# Reshaping a nanobody against a HIT family protein

The target is a histidine triad (HIT) family protein from *Kutzneria kofuensis*.

Target sequence: MPIAPGHTLVIPTAHITDIFDAEPSVLAASMVLVRRVADGMRSALGAQGVNILNASGPGSEQSVPHLHFHVIPRWGNDNFTTWPAGRSQHQIDDDPVRLSAMGTAPPVDGGSAHRRAQE

Starting nanobody, numbered sequentially along the chain: QVQLVESGGGLVQAGGSLRLSCAASGRTSDIYAVGWFRQAQGKEREFVATIIWSDGSTYYTNSVKGRFTISRDDATNTVYLQMNSLKPEDTAIYYCAANSVKVAIPPLEPEDYNYWGQGTQVTVSS

This is the structural model for those sequences.
Amino acid sequence: MPIAPGHTLVIPTAHITDIFDAEPSVLAASMVLVRRVADGMRSALGAQGVNILNASGPGSEQSVPHLHFHVIPRWGNDNFTTWPAGRSQHQIDDDPVRLSAMGTAPPVDGGSAHRRAQE
Amino acid sequence: QVQLVESGGGLVQAGGSLRLSCAASGRTSDIYAVGWFRQAQGKEREFVATIIWSDGSTYYTNSVKGRFTISRDDATNTVYLQMNSLKPEDTAIYYCAANSVKVAIPPLEPEDYNYWGQGTQVTVSS
């Protein structure tokens, strides 16, 4: 079911489950086409903005095990809300090492364990 | 990864014909579309023709409609560009390109393609 008029999917043809399994070149090609679709939404549908959504992996509500990007046109007063009203209930401790590692985690290769800090 | 190799270019007199071939290899199951583009000396690369792999739909730039035909051979993963009634204005390097991402808009722009061949020269003498 489309979320909005003109809601469009951009889908790599390779069998890729989610963003974690995708090669960088596939992600780049996908984003070029996402932009072209978004430009078309502005010019042809009069969209004032665009949301780009992807759900990857457990807990993200991914319902189809194939990487895809939702491109969703937006208009003022369209009654669609991007950000949820609630907050995450998930707890993590305030360990500065864990929080600071986010940008440096090694790629996961089909179940490889995370590299420990100072690997 | 997809590799593309063009062949069939050459020198031909105006009014003549050539057939270009584009042999695809590698992960050819990833191909969504194959297109031909051309670049004349001092000009930008421009769209010529595209074929959609799954349904065989074809698209042509206006200046080649009725003269050029794009087709494919599934058994050999080869795309052809039959060029008839050639004009000096058709002189260019012809490039084969492939796209591996599905989208509802036909891929008619160079930026829509993520795999490219090395090109083959076509020269049409007057």

Every structure and outcome here is a computer prediction, and nothing has been measured in a lab.

## S100R, V101R and L108V

How do three replacements in the nanobody's CDR3 loop fare? They are predicted to weaken binding greatly, leaving no reliable pose. Originally, Ser100 hydrogen-bonds with the target's Thr13, Val101 nestles among its Pro12, Ala29, Ser30 and Leu33, and Leu108 grazes its Arg36. Long, charged arginine probably suits Val101's largely nonpolar niche poorly. The starting design remains the running best.

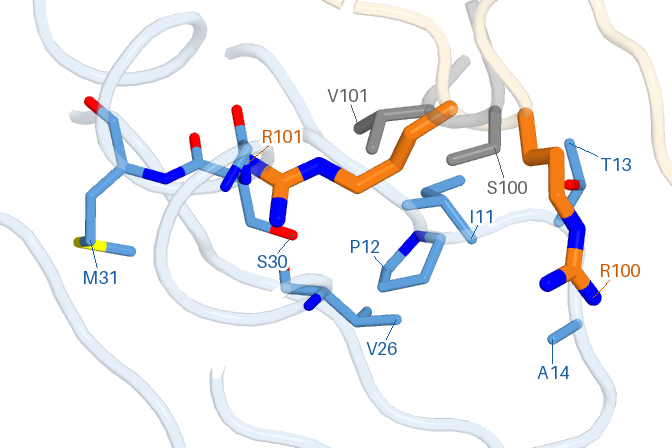
V101R and S100R, overlaid on the earlier pose near the target's Pro12, Thr13 and Ala29, with old side chains gray, new ones orange and target residues blue. Here and below, any dashes link polar atoms that lie close in one sampled model; the text counts only contacts that most of the models share.

## D30Q and K102E

What about changing a charge in both CDR1 and CDR3? The pair comes out behind in the prediction, its placement uncertain. In the running best, Asp30 contacts the target's Thr13 and Ala14, and Lys102 pairs backbones with its Ile11. Glutamate could make that same bond, so the cause is unclear.

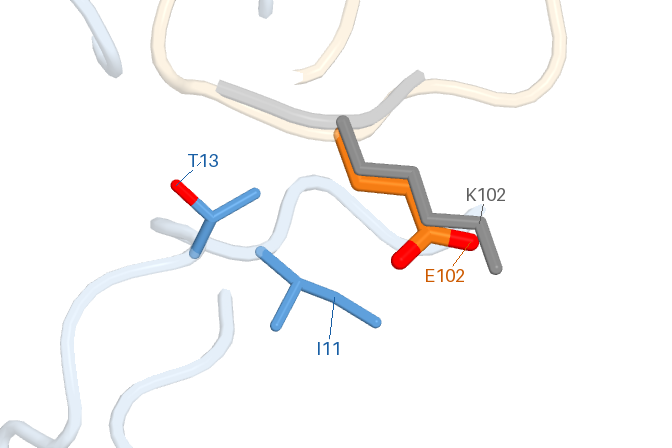
K102E beside the target's Ile11 and Thr13.

## V103I, L108E and D112W

What follows from these CDR3 replacements? Predicted binding weakens sharply, and no dependable pose emerges. Val103 and Asp112 originally lean on the target's Leu33, and Asp112 forms a salt bridge with its Arg36. Bulky, uncharged tryptophan cannot make that bridge, which may contribute.

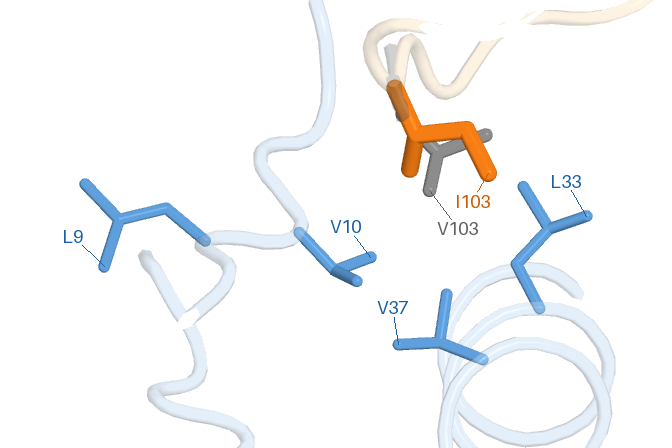
V103I near the target's Val10, Leu33 and Val37.

## Y32L, K102P and D112G

Does this set help or hurt? It falls far behind, with no settled pose predicted. The binder's Tyr32 only brushes the target's Thr13, so the other replacements are likelier suspects. Proline lacks the backbone NH that position 102 may need for the target's Ile11, and glycine has no charge to offer Arg36.

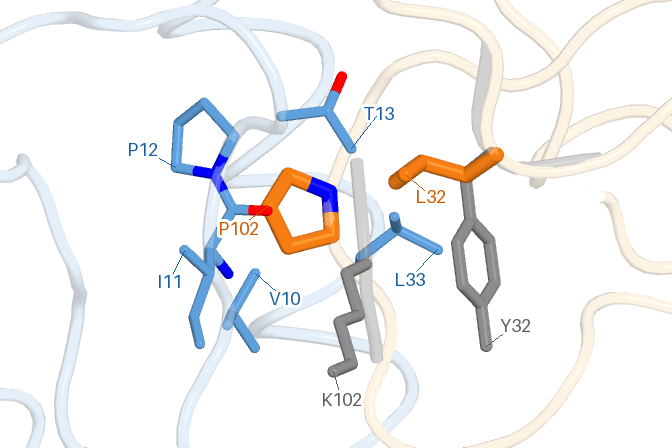
K102P and Y32L, overlaid on the earlier pose near the target's Ile11 and Thr13.

## D30G, S100T and V101T

How do a glycine and two threonines perform? They are predicted to weaken binding severely, and the docking becomes uncertain. Glycine removes the side chain resting on the target's Ala14. Thr101 resembles valine in shape but would bring a hydroxyl toward the target's oily Leu33, a possible cost.

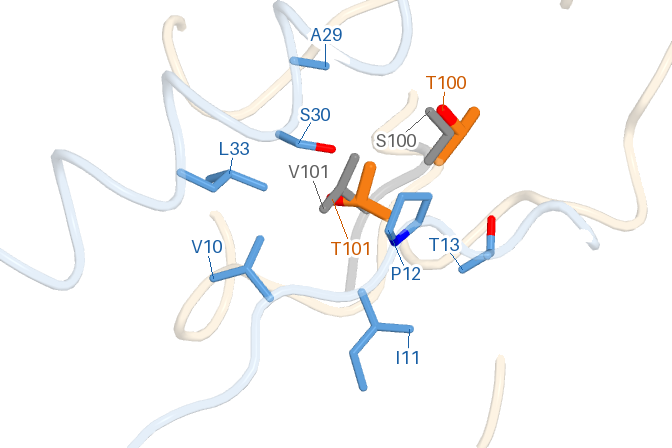
V101T and S100T, overlaid on the earlier pose near the target's Pro12, Thr13 and Leu33.

## S100L and V101H

What about leucine and histidine at these neighboring positions? The variant comes out far behind, without a convincing predicted pose. Histidine's polar ring may fit badly where valine meets the target's Pro12 and Leu33, though leucine could also be responsible.

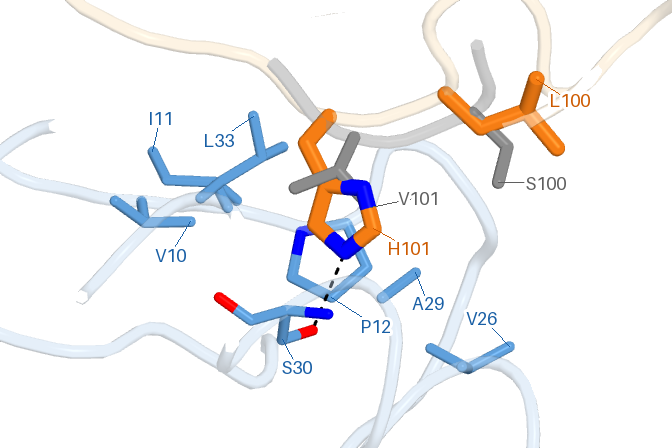
V101H and S100L near the target's Pro12, Ala29 and Leu33.

## S100I, D112E and N114F

Where do these replacements leave the design? They are predicted to strengthen binding, and become the running best. Ile100 keeps the hydrogen bonds with the target's Thr13, and Glu112 keeps the bridge to its Arg36. Whereas Asn114 rested only on the target's Ala29, Phe114 also covers Val32 and Leu33.

Burying this nonpolar helix face plausibly offsets the losses elsewhere: Ile105 leaves the target's Val37, and the binder's Asp30 and Pro106 each lose a hydrogen bond.

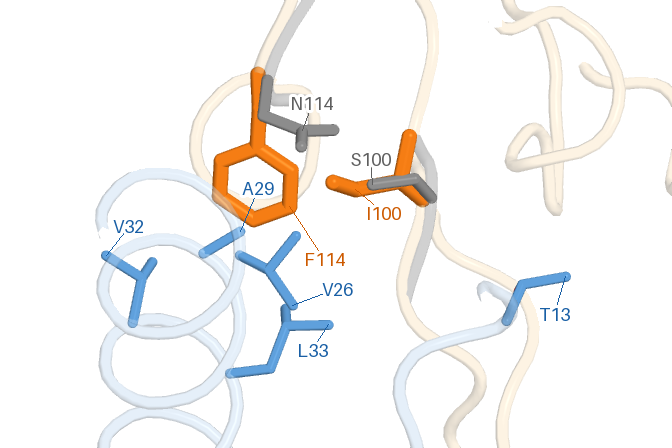
S100I and N114F near the target's Thr13, Ala29, Val32 and Leu33.

## V101G, E112D and Y115F

How does the new running best take these changes? Predicted binding drops steeply, and the pose is no longer trustworthy. Asp112 already served in the starting design, and Tyr115 merely skims the target's Ser25. Suspicion therefore falls on Gly101, which would vacate the niche by the target's Pro12 and Leu33.

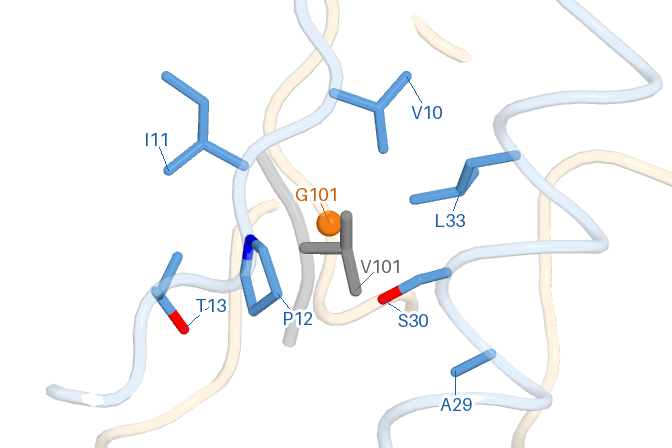
V101G near the target's Pro12, Ala29 and Leu33.

## S29R, D30G and Y115E

What happens with two CDR1 replacements and one in CDR3? The design lands far behind, with no firm predicted placement. The binder's Ser29 and Tyr115 make only glancing contact, while its Asp30 rests on the target's Ala14. These modest contacts do not explain so large a drop.

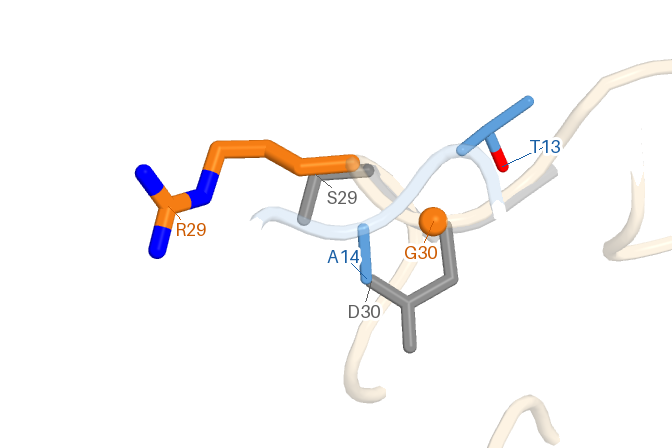
D30G and S29R beside the target's Thr13 and Ala14.

## I100F and Y115D

Does pairing an aromatic ring with an acid change anything? It comes out ahead in the prediction, and both replacements carry forward. Phe100 preserves the bonds with the target's Thr13 and adds packing against its Val26 and Ala29, the likeliest source of the gain. Asp115 makes no lasting contact, and Glu112 loses its bridge to the target's Arg36.

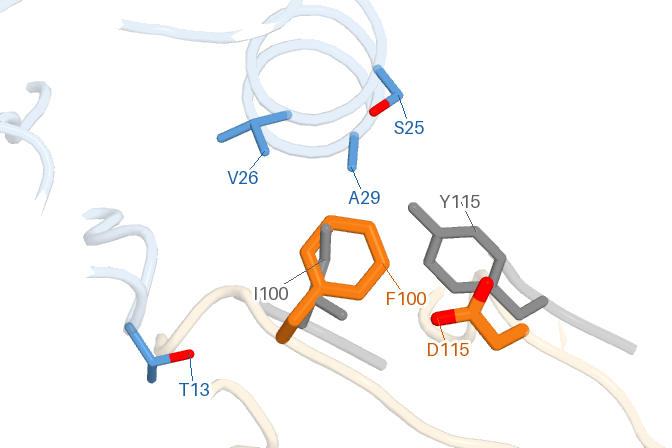
I100F and Y115D near the target's Thr13, Ser25, Val26 and Ala29.

## F100M

Can methionine stand in for phenylalanine? This single replacement is predicted to weaken binding greatly. The hydrogen bonds with the target's Thr13 survive, and Lys102 gains contact with its Ile11, but the packing on Val26 and Ala29 disappears. A broad, rigid ring apparently covers that patch better than a flexible chain.

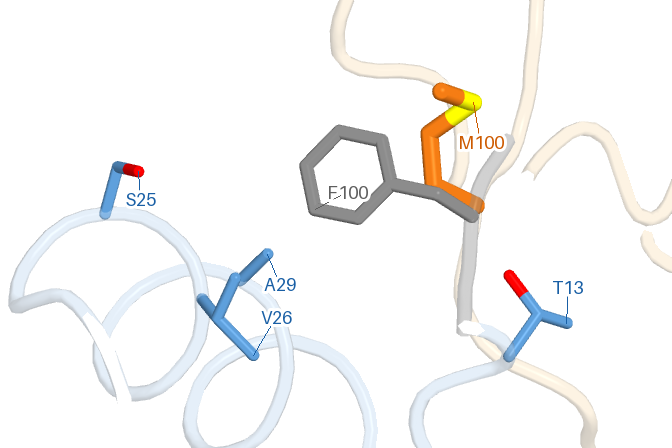
F100M near the target's Thr13, Val26 and Ala29.

## R27K, I31L and F100Y

How do three conservative replacements fare? They come out far behind, yielding no credible predicted pose. Lysine might disturb Arg27's salt bridge with the target's Glu23, and tyrosine adds a polar hydroxyl to the ring lying on its Val26 and Ala29. Ile31 has little contact to lose, but the trial cannot separate the effects.

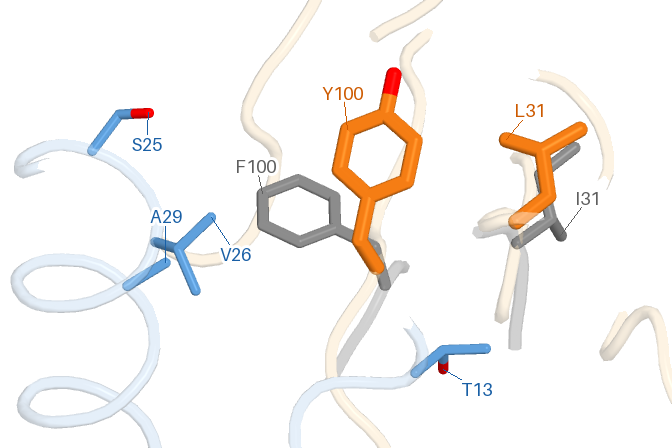
F100Y and I31L near the target's Thr13, Val26 and Ala29.

## V103A, E111Y and E112N

What does trimming a valine and replacing two acids do? It is predicted to weaken binding heavily, leaving the pose unresolved. Val103 lies against the target's Val10 and Leu33, which alanine may not reach. Both glutamates contact the target's Arg36, Glu111 through a salt bridge, so neutralizing them probably matters too.

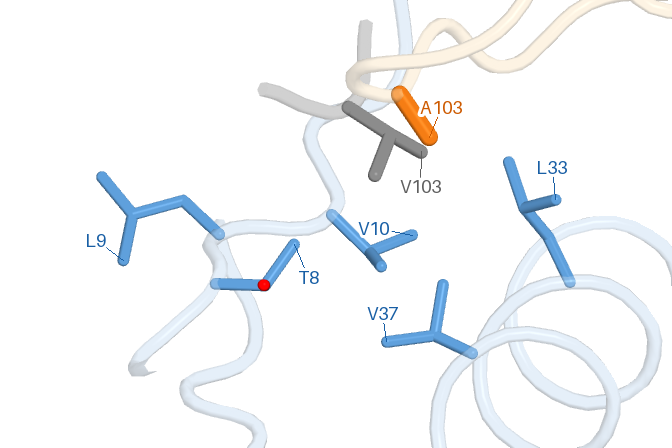
V103A near the target's Val10, Leu33 and Val37.

## V101I, I105L and E109D

What about another conservative trio? It comes out ahead in the prediction and becomes the running best. Ile101 touches the same target residues as valine, and Leu105, like Ile105, has no persistent contact. The shorter Asp109 adds a salt bridge to the target's Arg36, where glutamate only packed. That may explain the gain, although no replacement is tested alone.

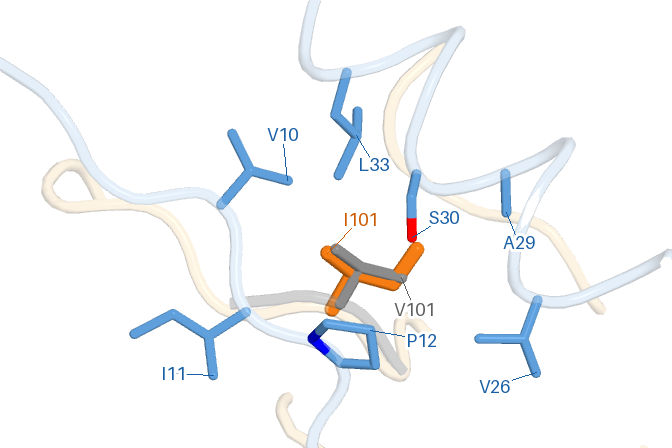
V101I near the target's Pro12, Ala29, Ser30 and Leu33.

## P107L

What does replacing a CDR3 proline do? It is predicted to strengthen binding, and is kept. Neither residue touches the target consistently, so the effect is probably indirect, perhaps through a loop freed from proline's constraint. Leu105 now reaches the target's Val37, while Val103 eases away from its Val10 and Leu33.

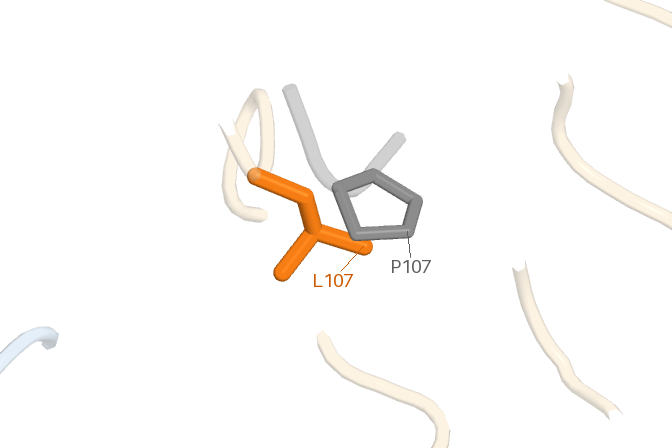
P107L, with no target residue close enough to draw.

## K102M, V103T and F114M

How do two methionines and a threonine perform? They fall far behind in the prediction. Met102 retains lysine's contacts with the target's Ile11, and position 103 still makes only light contact. Met114, however, holds the target's Ala29 while releasing Val32 and Leu33. Phe100 also loses its packing on the helix, suggesting that the two rings support each other.

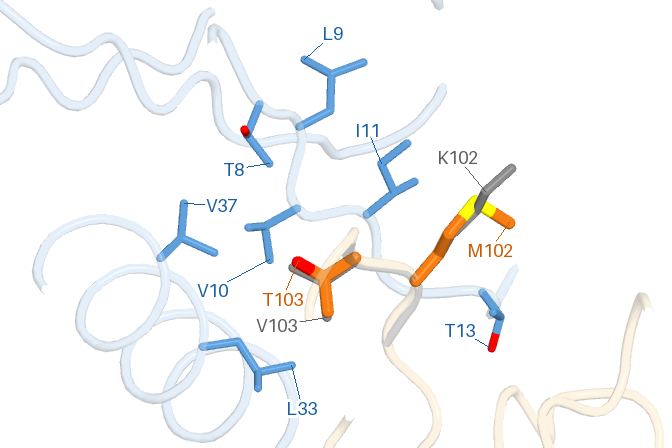
K102M and V103T near the target's Val10, Ile11 and Leu33.

## I31L, Y32H and F114V

What comes of combining these CDR1 and CDR3 replacements? Predicted binding weakens greatly. The CDR1 positions barely meet the target either way. Small Val114 only grazes the target's Ser25 and Ala29, abandoning its Val32 and Leu33. Again Phe100 loses its packing, pointing toward position 114.

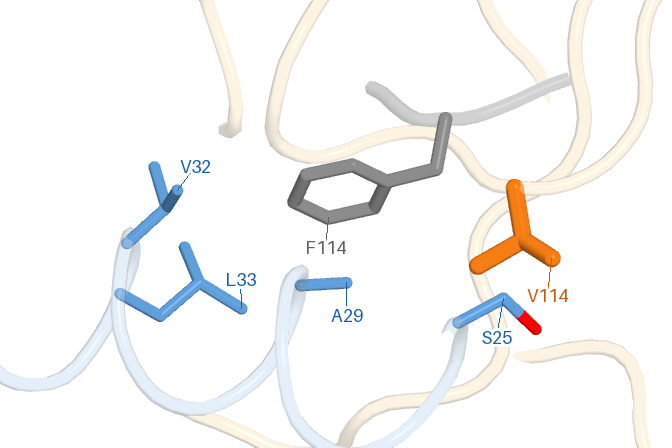
F114V near the target's Ser25, Ala29, Val32 and Leu33.

## F114L

Can leucine do phenylalanine's job? It comes out far behind in the prediction. Leu114 settles on the target's Ser25, Val26 and Ala29, leaving Val32 and Leu33, and Phe100 once more loses its hold on Val26 and Ala29. New contacts from positions 103, 105 and 107 do not compensate. With only one replacement here, the loss traces to position 114, whose ring seems to help seat the whole loop.

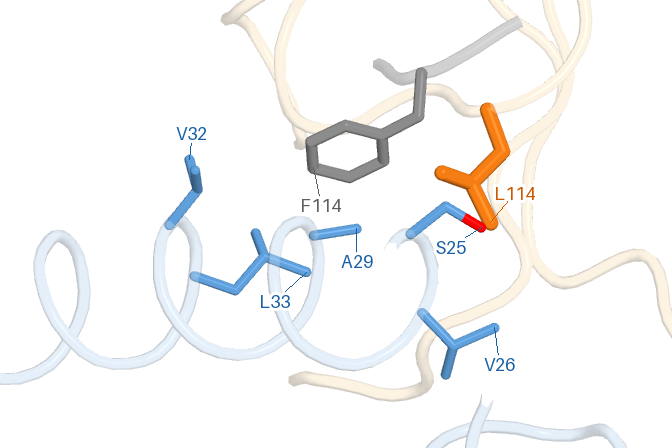
F114L near the target's Ser25, Val26, Ala29, Val32 and Leu33.

## What this target wants

The best design overall comes from the P107L trial and is predicted to bind far more strongly than the start. It carries S100F, V101I, I105L, P107L, E109D, D112E, N114F and Y115D.

Final sequence: QVQLVESGGGLVQAGGSLRLSCAASGRTSDIYAVGWFRQAQGKEREFVATIIWSDGSTYYTNSVKGRFTISRDDATNTVYLQMNSLKPEDTAIYYCAANFIKVALPLLDPEEYFDWGQGTQVTVSS

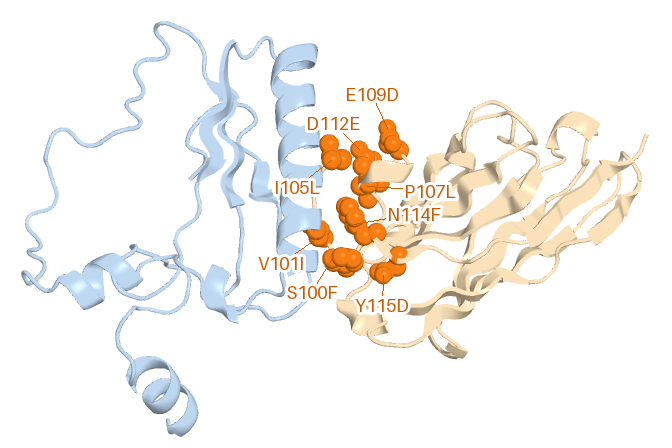
The final complex, with the target pale blue, the binder pale orange and side chains that differ from the start as orange spheres.

The predictions favor a CDR3 that covers the target's nonpolar helix face, with phenylalanine at 100 over Val26 and Ala29, and at 114 over Ala29, Val32 and Leu33. They also favor isoleucine or valine at 101, against the target's Pro12 and Leu33, and leucine over proline at 107.

Around that core, the favored design pairs the backbones of 100 and 102 with the target's Thr13 and Ile11, and sets acids at 109, 111 and 112 around its Arg36. In CDR1, Arg27 meets the target's Glu23, and Asp30 meets its Thr13 and Ala14.

The predictions argue most directly against methionine at 100 and leucine at 114, so hydrophobicity alone seems insufficient. Glycine or polar residues at 101, proline at 102 and uncharged residues at 111 or 112 also look best avoided, though they appear only alongside other replacements.